Shaping a minibinder for ParF

The binder covers a largely helical face of ParF, a bacterial plasmid segregation ATPase, where aromatic and aliphatic side chains lie among charged residues and beside loops bearing lysine and arginine.

The target sequence is: MILVCGGTKGGVGKSTIAISLTILRAAQGKDVLLVDADDQGTASDFTAVRNETLSDSSGAGYTSIKLHGAAVRTEVQRLAQKYDDIMIDVGGRDTTGQRAALSIADIVVIPFLPASFDIWALEIMSGLLEEAHAFNDRLKAIAILNRADPQGKDNQEAAAVAKELKSLTYLDAPLGNRKAFRNAASQGLSVTELRPKDAKAIKEITNLYEKIFSIAN

The starting minibinder, 89 residues long, is: SSEEELDKEFEKELEKEIDDPELKEILRKLREESKNRSLIDVALERYHELLDRYEKAKENGDDEKAEKLAKMIEDFLKFMAKMVKKRRQ

Here is the predicted structure of the unmutated complex.
Amino acid sequence: MILVCGGTKGGVGKSTIAISLTILRAAQGKDVLLVDADDQGTASDFTAVRNETLSDSSGAGYTSIKLHGAAVRTEVQRLAQKYDDIMIDVGGRDTTGQRAALSIADIVVIPFLPASFDIWALEIMSGLLEEAHAFNDRLKAIAILNRADPQGKDNQEAAAVAKELKSLTYLDAPLGNRKAFRNAASQGLSVTELRPKDAKAIKEITNLYEKIFSIAN
Amino acid sequence: SSEEELDKEFEKELEKEIDDPELKEILRKLREESKNRSLIDVALERYHELLDRYEKAKENGDDEKAEKLAKMIEDFLKFMAKMVKKRRQ
């Protein structure tokens, strides 16, 4: 499966999701390629830290490369037969890279925050997704709420707006604003590998993983 | 003639929906640029430029400027979402 983590801006947890899904998939014995297609290089930096943290064991558990712009499409198509899954972390500011990734993806995951103007950016992203469907009619677009506060009314308003968009599906698998996600990332780990465990963070990312990969079936 | 009709509709919605003169000017420049580029691409580029200004204002502790920019970004996105939706119809 080719899965893209995309969006309209940086800082929405896109790379955290791409990396977490990569690690969870590899833990099930899959051969996974992680593509860093974001100028910030977050996925590559994470993988470097992970290789250091796990240097005495299995290493990262997945393969990682960097690609830019239109090369995302051509190189991922060339590599698709060599991996069970390819996870692409594409920069929110790189519309060329996003279009390239969307042209070949099975699923695109678009995290958004409960902040007010992130919600409206999803409508613009819906236009990009509609264009992509002209060239890739199998593409399934999923929006998820990240850094959700279960007590906050902004969550409900954000979810309601996302549910009205026709070019994407709101997936009810929110990720909370949890220190465990940042702590795991600083060590090159998923929250499922972090000690001490945060049961809520693990449940959230596992639920998201299960829902995404049930769509792919 | 199709471009002239789109210009008139864009300007009509702009005068109806947007009060901020700076935002009006940003949107007019955006409309001109979109004649040779994707409306979505130009809209996202302007959004990211406004975001950069907003984040810099926050880093500098300029709360008044940050609040103004947050309002401007919200109005920009609502307007562009409407215009992108109309183009699809």
């Amino acid at each position: 499966m080719i899965l893209v983590c995309g969006g309209t801006k940086g800082g929405v947890g896109k790379s955290t999701i791409a990396i977490s899904l990569t690690i969870l998939r590899a833990a099930q014995g899959k051969d996974v390629l992680l593509v860093d297609a974001d100028d910030q290089g977050t996925a590559s930096d994470f993988t470097a830290v992970r290789n250091e943290t796990l240097s005495d064991s299995s290493g990262a558990g997945y393969t990682s490369i960097k690609l830019h712009g239109a090369a995302v499409r051509t190189e991922v198509q060339r590599l698709a037969q060599k991996y069970d899954d390819i996870m692409i972390d594409v920069g929110g500011r790189d519309t060329t890279g996003q279009r390239a990734a969307l042209s070949i993806a099975d699923i695109v995951v678009i995290p958004f925050l409960p902040a007010s103007f992130d919600i409206w950016a999803l409508e613009i992203m819906s236009g990009l997704l509609e264009e992509a469907h002209a060239f890739n009619d199998r593409l399934k677009a999923i929006a998820i709420l990240n850094r959700a506060d279960p007590q906050g009314k902004d969550n409900q308003e954000a979810a309601a707006v996302a549910k009205e968009l026709k070019s994407l599906t709101y997936l009810d698998a929110p990720l909370g604003n949890r220190k465990a996600f940042r702590n795991a990332a600083s060590q090159g780990l998923s929250v499922t590998e972090l000690r001490p465990k945060d049961a809520k963070a693990i449940k959230e990312i596992t639920n998201l993983y299960e829902k995404i990969f049930s769509i792919a079936n | 003639s199709s471009e002239e009709e789109l210009d008139k509709e864009f300007e009509k919605e702009l005068e109806k929906e947007i009060d901020d003169p700076e935002l009006k000017e940003i949107l007019r420049k955006l409309r001109e640029e979109s004649k040779n580029r994707s409306l979505i691409d130009v809209a996202l580029e302007r959004y990211h430029e406004l975001l950069d200004r907003y984040e810099k204002a926050k880093e500098n502790g300029d709360d008044e400027k940050a609040e103004k920019l947050a309002k401007m970004i919200e109005d920009f996105l609502k307007f562009m979402a409407k215009m992108v939706k109309k183009r699809r119809q």

The binder meets ParF mainly through its third and fourth helices. Each variant is built from and compared with the reference, the best design so far. All structures and outcomes here are computed predictions, untested by experiment.

1. Is Ile40Leu + His48Lys + Arg88Lys a favourable change for binding? Prediction: No, strongly unfavourable. Binder positions 40 and 88 keep their partners, but Lys48, though still against target Arg93, lacks histidine's hydrogen bond to the target Thr8 backbone. Binder Leu44 also leaves Thr8. Replacing histidine may be costly, though the substitutions are not separated here.

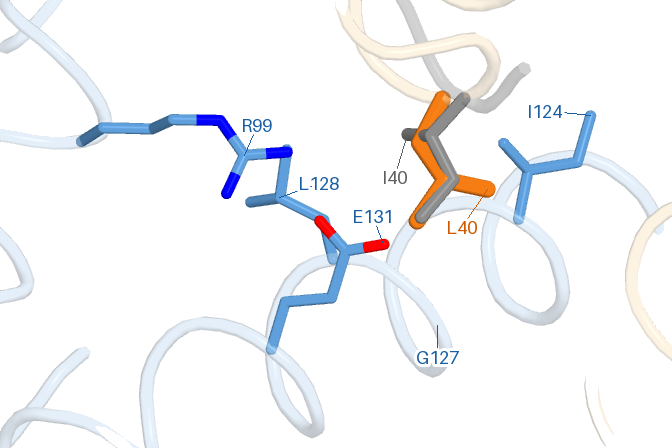
Ile40Leu near target Gly127, Leu128 and Glu131, with the old side chain gray, the new one orange and target residues blue. In every panel, a dashed line is a polar contact in that particular model; the discussion ignores those that don't recur across predictions.

2. Does Leu44Phe + Leu51Met + Glu74Asp give better affinity than the reference has? Prediction: No, poorer affinity. Phe44 adds target Thr95 and Met125 to its partners, position 51 trades target Lys9 for Phe117, and Asp74 hydrogen-bonds to target Ser116. These mostly added contacts do not explain the decline.

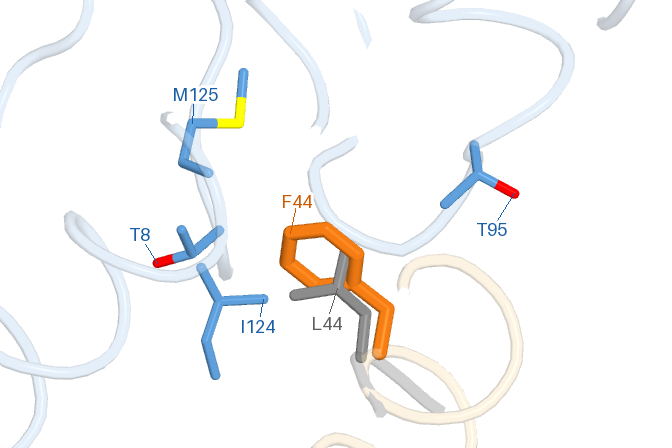
Leu44Phe among target Thr8, Thr95, Ile124 and Met125.

3. Say we engineer Arg88Leu into the binder: gain, loss, or no real change in binding? Prediction: Gain. Arginine's salt bridge to target Glu130 disappears, while leucine rests against both Glu130 and Gly127. Glycine leaves the target helix exposed, and covering it may be worth more than a charge pair that competes with water. This variant becomes the reference.

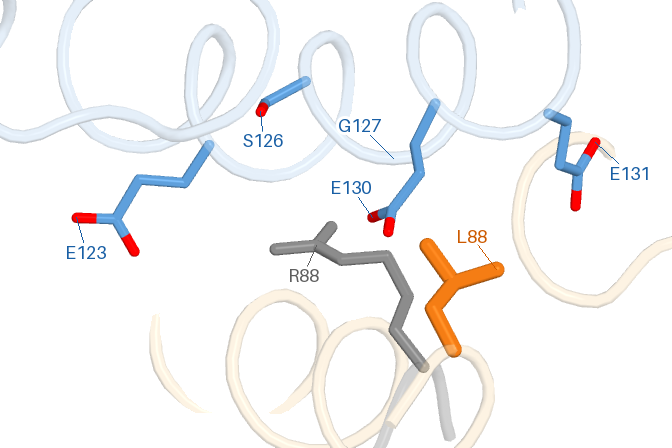
Arg88Leu beside target Gly127 and Glu130.

4. Does binding get worse or better with Leu77Phe + Lys78Arg + Gln89Asn? Prediction: Much worse, most likely. Position 77 exchanges target Phe117 for Ile124, position 78 lets go of target Trp120, and position 89 has no lasting contact either way. The rigid phenylalanine may disturb the fit around the target's two aromatic rings, but its effect is not isolated.

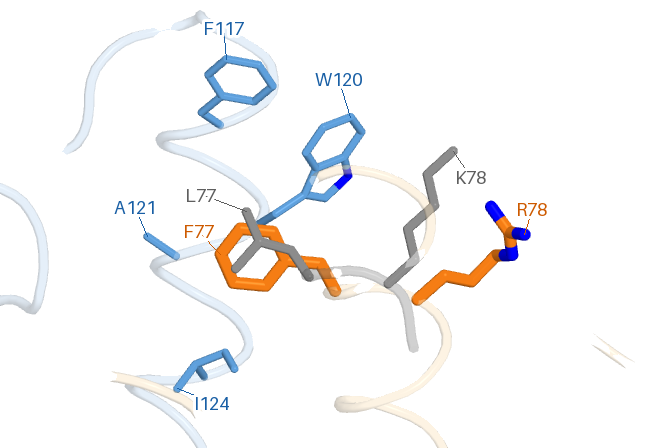
Leu77Phe and Lys78Arg with target Phe117, Trp120, Ala121 and Ile124.

5. If Leu44Glu + Leu51Lys + Asp52Ala were made, would binding suffer? Prediction: Yes, severely. The binder sits differently, with Glu44 leaving target Thr95 and Ile124 to pair with Lys9, close to the like-charged Asp118. Position 51 loses target Lys9 and Phe117, and position 52 its salt bridge to target Arg93. Together, the changes probably undo helix 3's match to this surface.

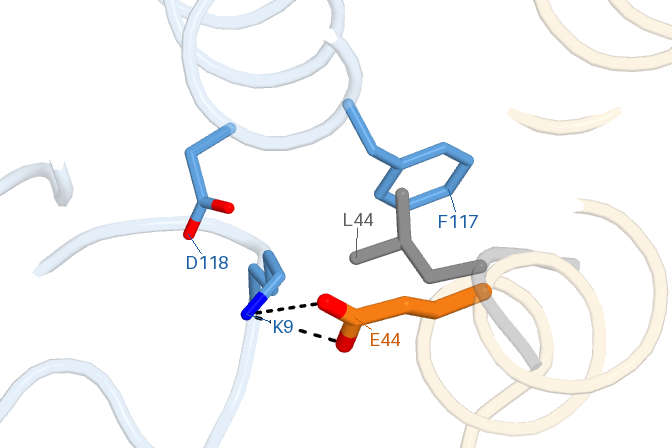
Leu44Glu near target Lys9, Phe117 and Asp118, with the old binder superimposed on the new pose.

6. Could you say whether Ala81Trp favours binding? Prediction: No, it is unfavourable. Alanine touches target Glu123, and tryptophan also reaches Ile124. The large ring may cost more in crowding than it earns in contact.

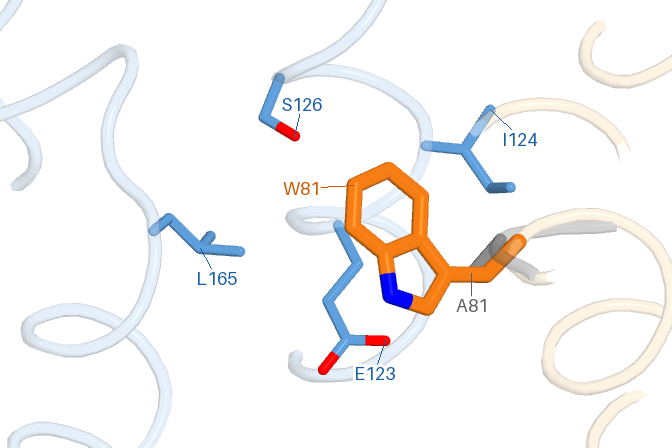
Ala81Trp beside target Glu123 and Ile124.

7. Does Ile40Leu + Lys78Arg + Met80Tyr improve on the reference's affinity? Prediction: Yes, better affinity. Met80 only grazes target Ile124, whereas Tyr80 lies against it. Positions 40 and 78 keep their partners. Elsewhere, binder Leu44 gains target Leu128, while hydrogen bonds from binder Ser38 to target Arg99 and from His48 to target Thr8 vanish, so neither seems essential. Fuller hydrophobic packing is a plausible cause, but the credit belongs to the set. All three substitutions join Leu88 in the new reference.

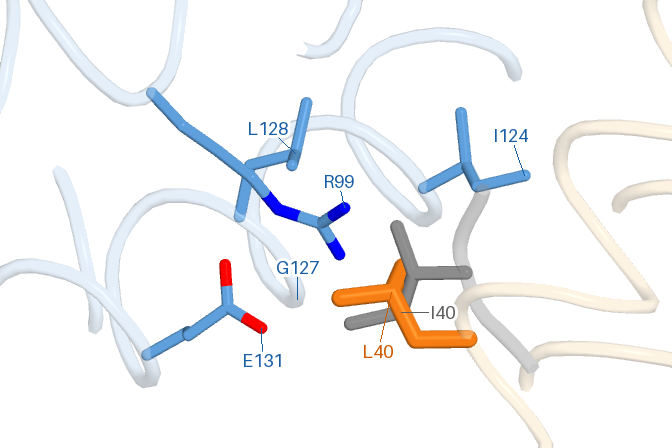
Ile40Leu with target Gly127, Leu128 and Glu131.

8. Say we put Ala81Trp into this reference: gain, loss, or no real change in binding? Prediction: Loss. Tryptophan extends beyond alanine's partner, target Glu123, to Trp120 and Leu165. A setback in two backgrounds suggests that a small residue lets helix 4 sit more comfortably.

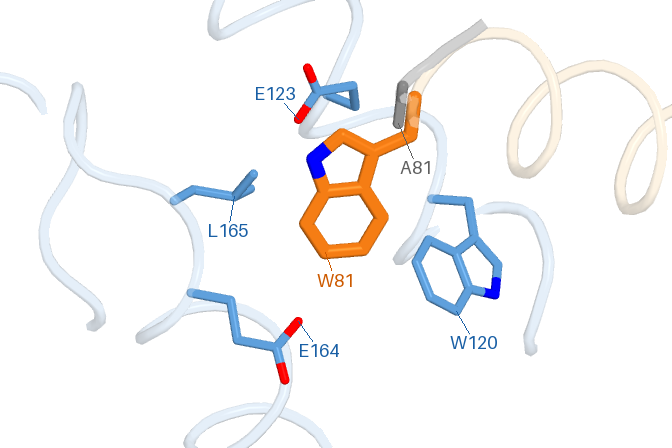
Ala81Trp among target Trp120, Glu123 and Leu165.

9. Can you tell whether binding gets worse or better with Arg78Lys? Prediction: Most likely neither. Both long, positively charged side chains lie against target Trp120, so arginine probably contributes little to variant 7's gain. The reference keeps Arg78.

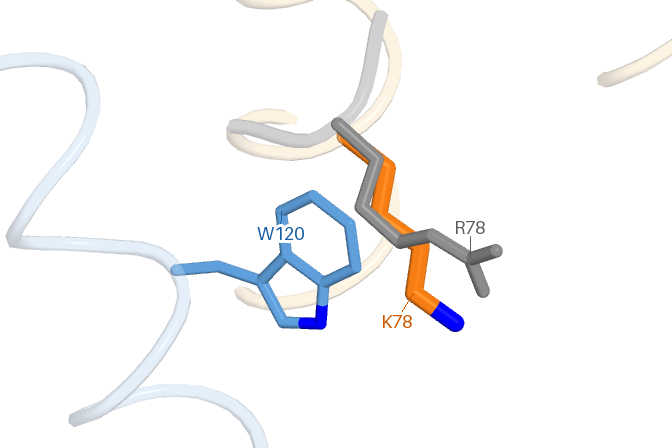
Arg78Lys beside target Trp120.

10. If Leu44Met were made, would binding suffer? Prediction: No, it would hold steady. Methionine keeps target Ile124 and Leu128 and adds Thr95. Either aliphatic side chain seems to cover this nonpolar patch adequately, and Leu44 stays.

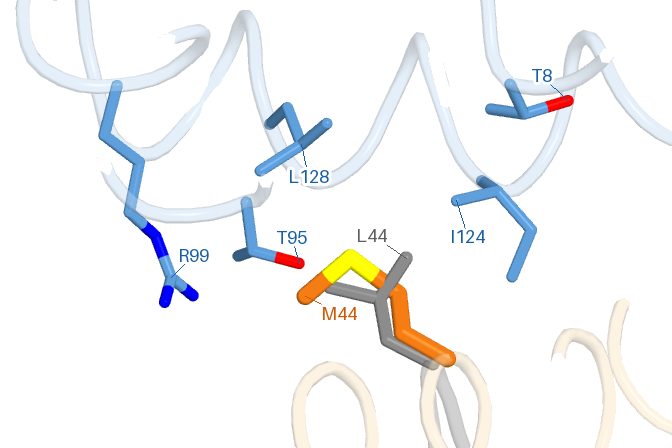
Leu44Met with target Thr95, Ile124 and Leu128.

11. Is Tyr47Phe a favourable change for binding? Prediction: Neutral, neither favourable nor harmful. Both rings contact target Thr8 and Ile124, which suggests that the hydroxyl adds little. Tyr47 is retained.

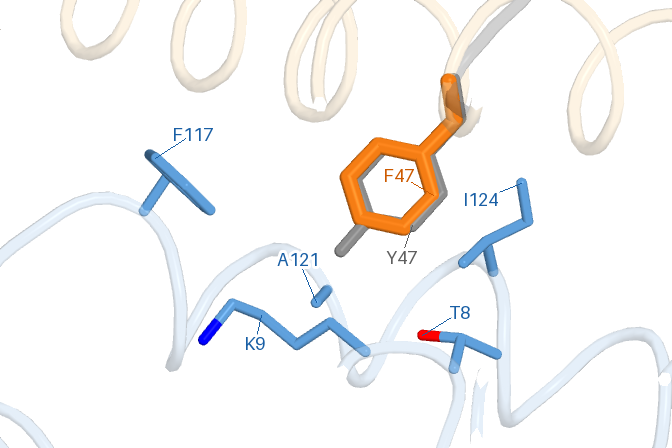
Tyr47Phe near target Thr8, Ala121 and Ile124.

12. Does Leu40Ile + His48Asn + Ala81Trp give better affinity than the reference has? Prediction: No, far poorer affinity. Position 40 keeps its partners, Asn48 adds a hydrogen bond to target Arg93, and Trp81 again reaches target Trp120 and Leu165. Binder Leu44 loses target Leu128, and binder Tyr47 loses target Thr8. The drop exceeds that for Ala81Trp alone, so one or both of the other substitutions probably contribute.

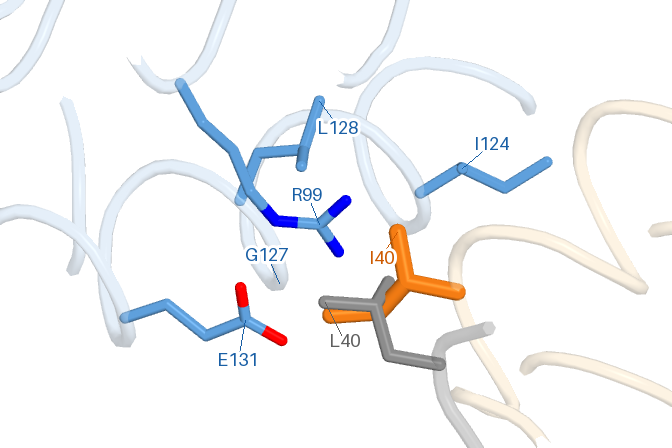
Leu40Ile beside target Gly127, Leu128 and Glu131.

13. Say we introduce Ile73Arg: gain, loss, or no real change in binding? Prediction: A large loss. Ile73 rests on target Phe117, but with arginine the binder cannot be placed reliably, so the new contacts are unknown. A long, charged side chain presumably fits this hydrophobic spot poorly.

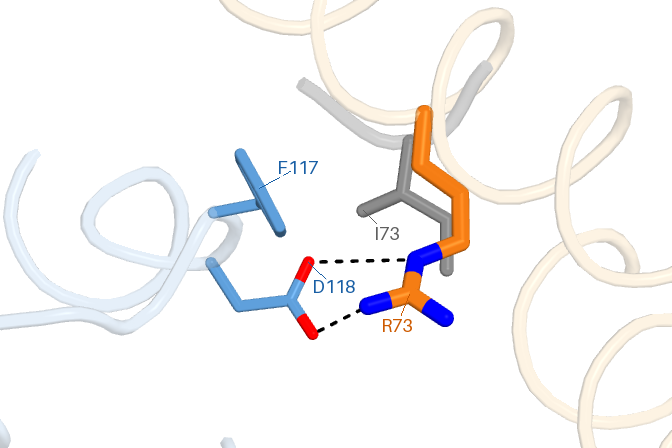
Ile73Arg with target Phe117 and Asp118.

14. Does binding get worse or better with Arg78Trp? Prediction: Worse, most likely. Either residue touches target Trp120, so the contacts alone give no reason. A flexible, positive side chain may suit that electron-rich ring better than another bulky ring does.

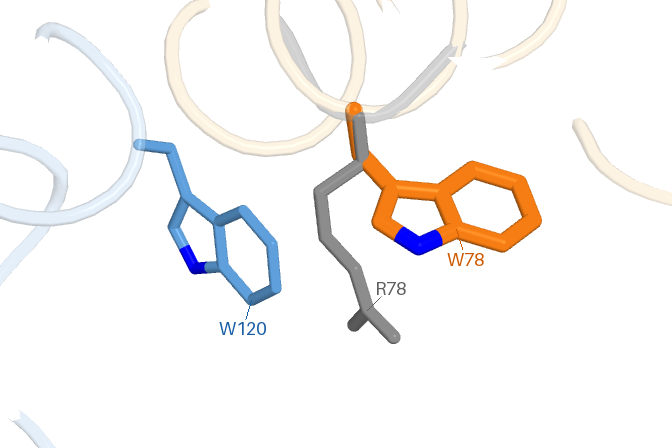
Arg78Trp next to target Trp120.

15. If His48Asn + Arg78Lys + Ala81Trp were made, would binding suffer? Prediction: Yes, greatly. Asn48 only brushes target Arg93, which histidine lies against. Lys78 keeps target Trp120, and Trp81 spreads to target Trp120, Val161 and Leu165. Since Arg78Lys alone is neutral and Ala81Trp alone less damaging, losing histidine probably deepens the drop.

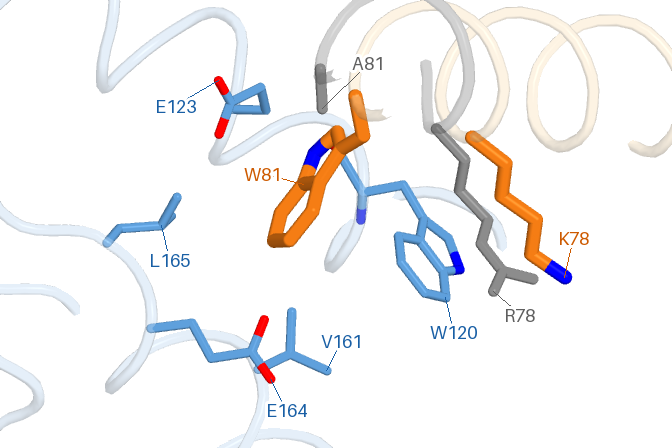
Ala81Trp and Arg78Lys with target Trp120, Glu123, Val161 and Leu165.

16. Would you call Tyr47Thr favourable for binding? Prediction: No, strongly unfavourable. Threonine keeps target Ile124 but loses Thr8, and a new hydrogen bond from binder His48 to the target Gly92 backbone does not compensate. Given that phenylalanine is tolerated, the ring's size and reach seem to be what matter.

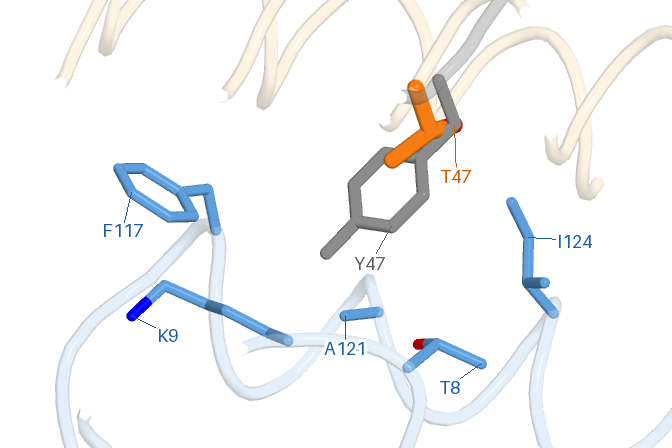
Tyr47Thr near target Thr8, Ala121 and Ile124.

The best design is variant 7, which carries Ile40Leu + Lys78Arg + Met80Tyr + Arg88Leu. It is predicted to bind far better than the start, with a confidently modelled interface.

Its sequence is: SSEEELDKEFEKELEKEIDDPELKEILRKLREESKNRSLLDVALERYHELLDRYEKAKENGDDEKAEKLAKMIEDFLRFYAKMVKKRLQ

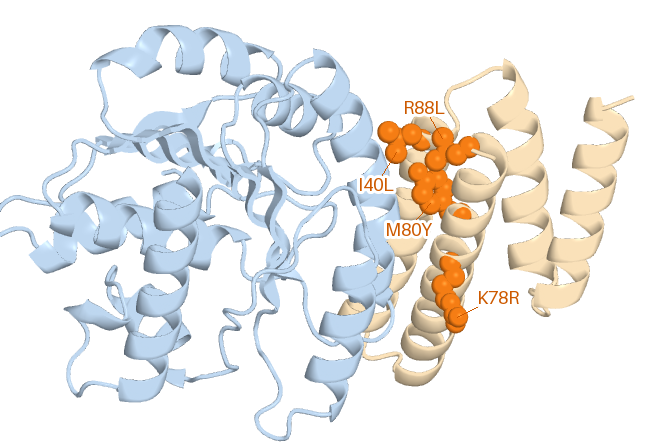
The final complex, with ParF pale blue, the binder pale orange and side chains that differ from the start as orange spheres.

The predictions favour a binder that covers ParF's hydrophobic strip from Phe117 to Leu128. On binder helix 3, that means an aliphatic residue at 40, leucine or methionine at 44, an aromatic ring at 47, and Leu51 and Tyr54 against target Phe117. Binder His48, Asp52 and Glu55 surround target Arg93, while binder Asp41 pairs with target Arg99.

On binder helix 4, they favour Ile73 and Leu77 by the target's aromatic rings, lysine or arginine at 78, a small residue at 81 and leucine at 88. Tyr80 has support only in combination. They disfavour arginine at 73, tryptophan at 78 or 81 and removing the ring at 47, as well as the combinations that replace His48 or put charges at 44 and 51. On this surface, side chains of suitable size and chemistry appear to matter more than added contacts.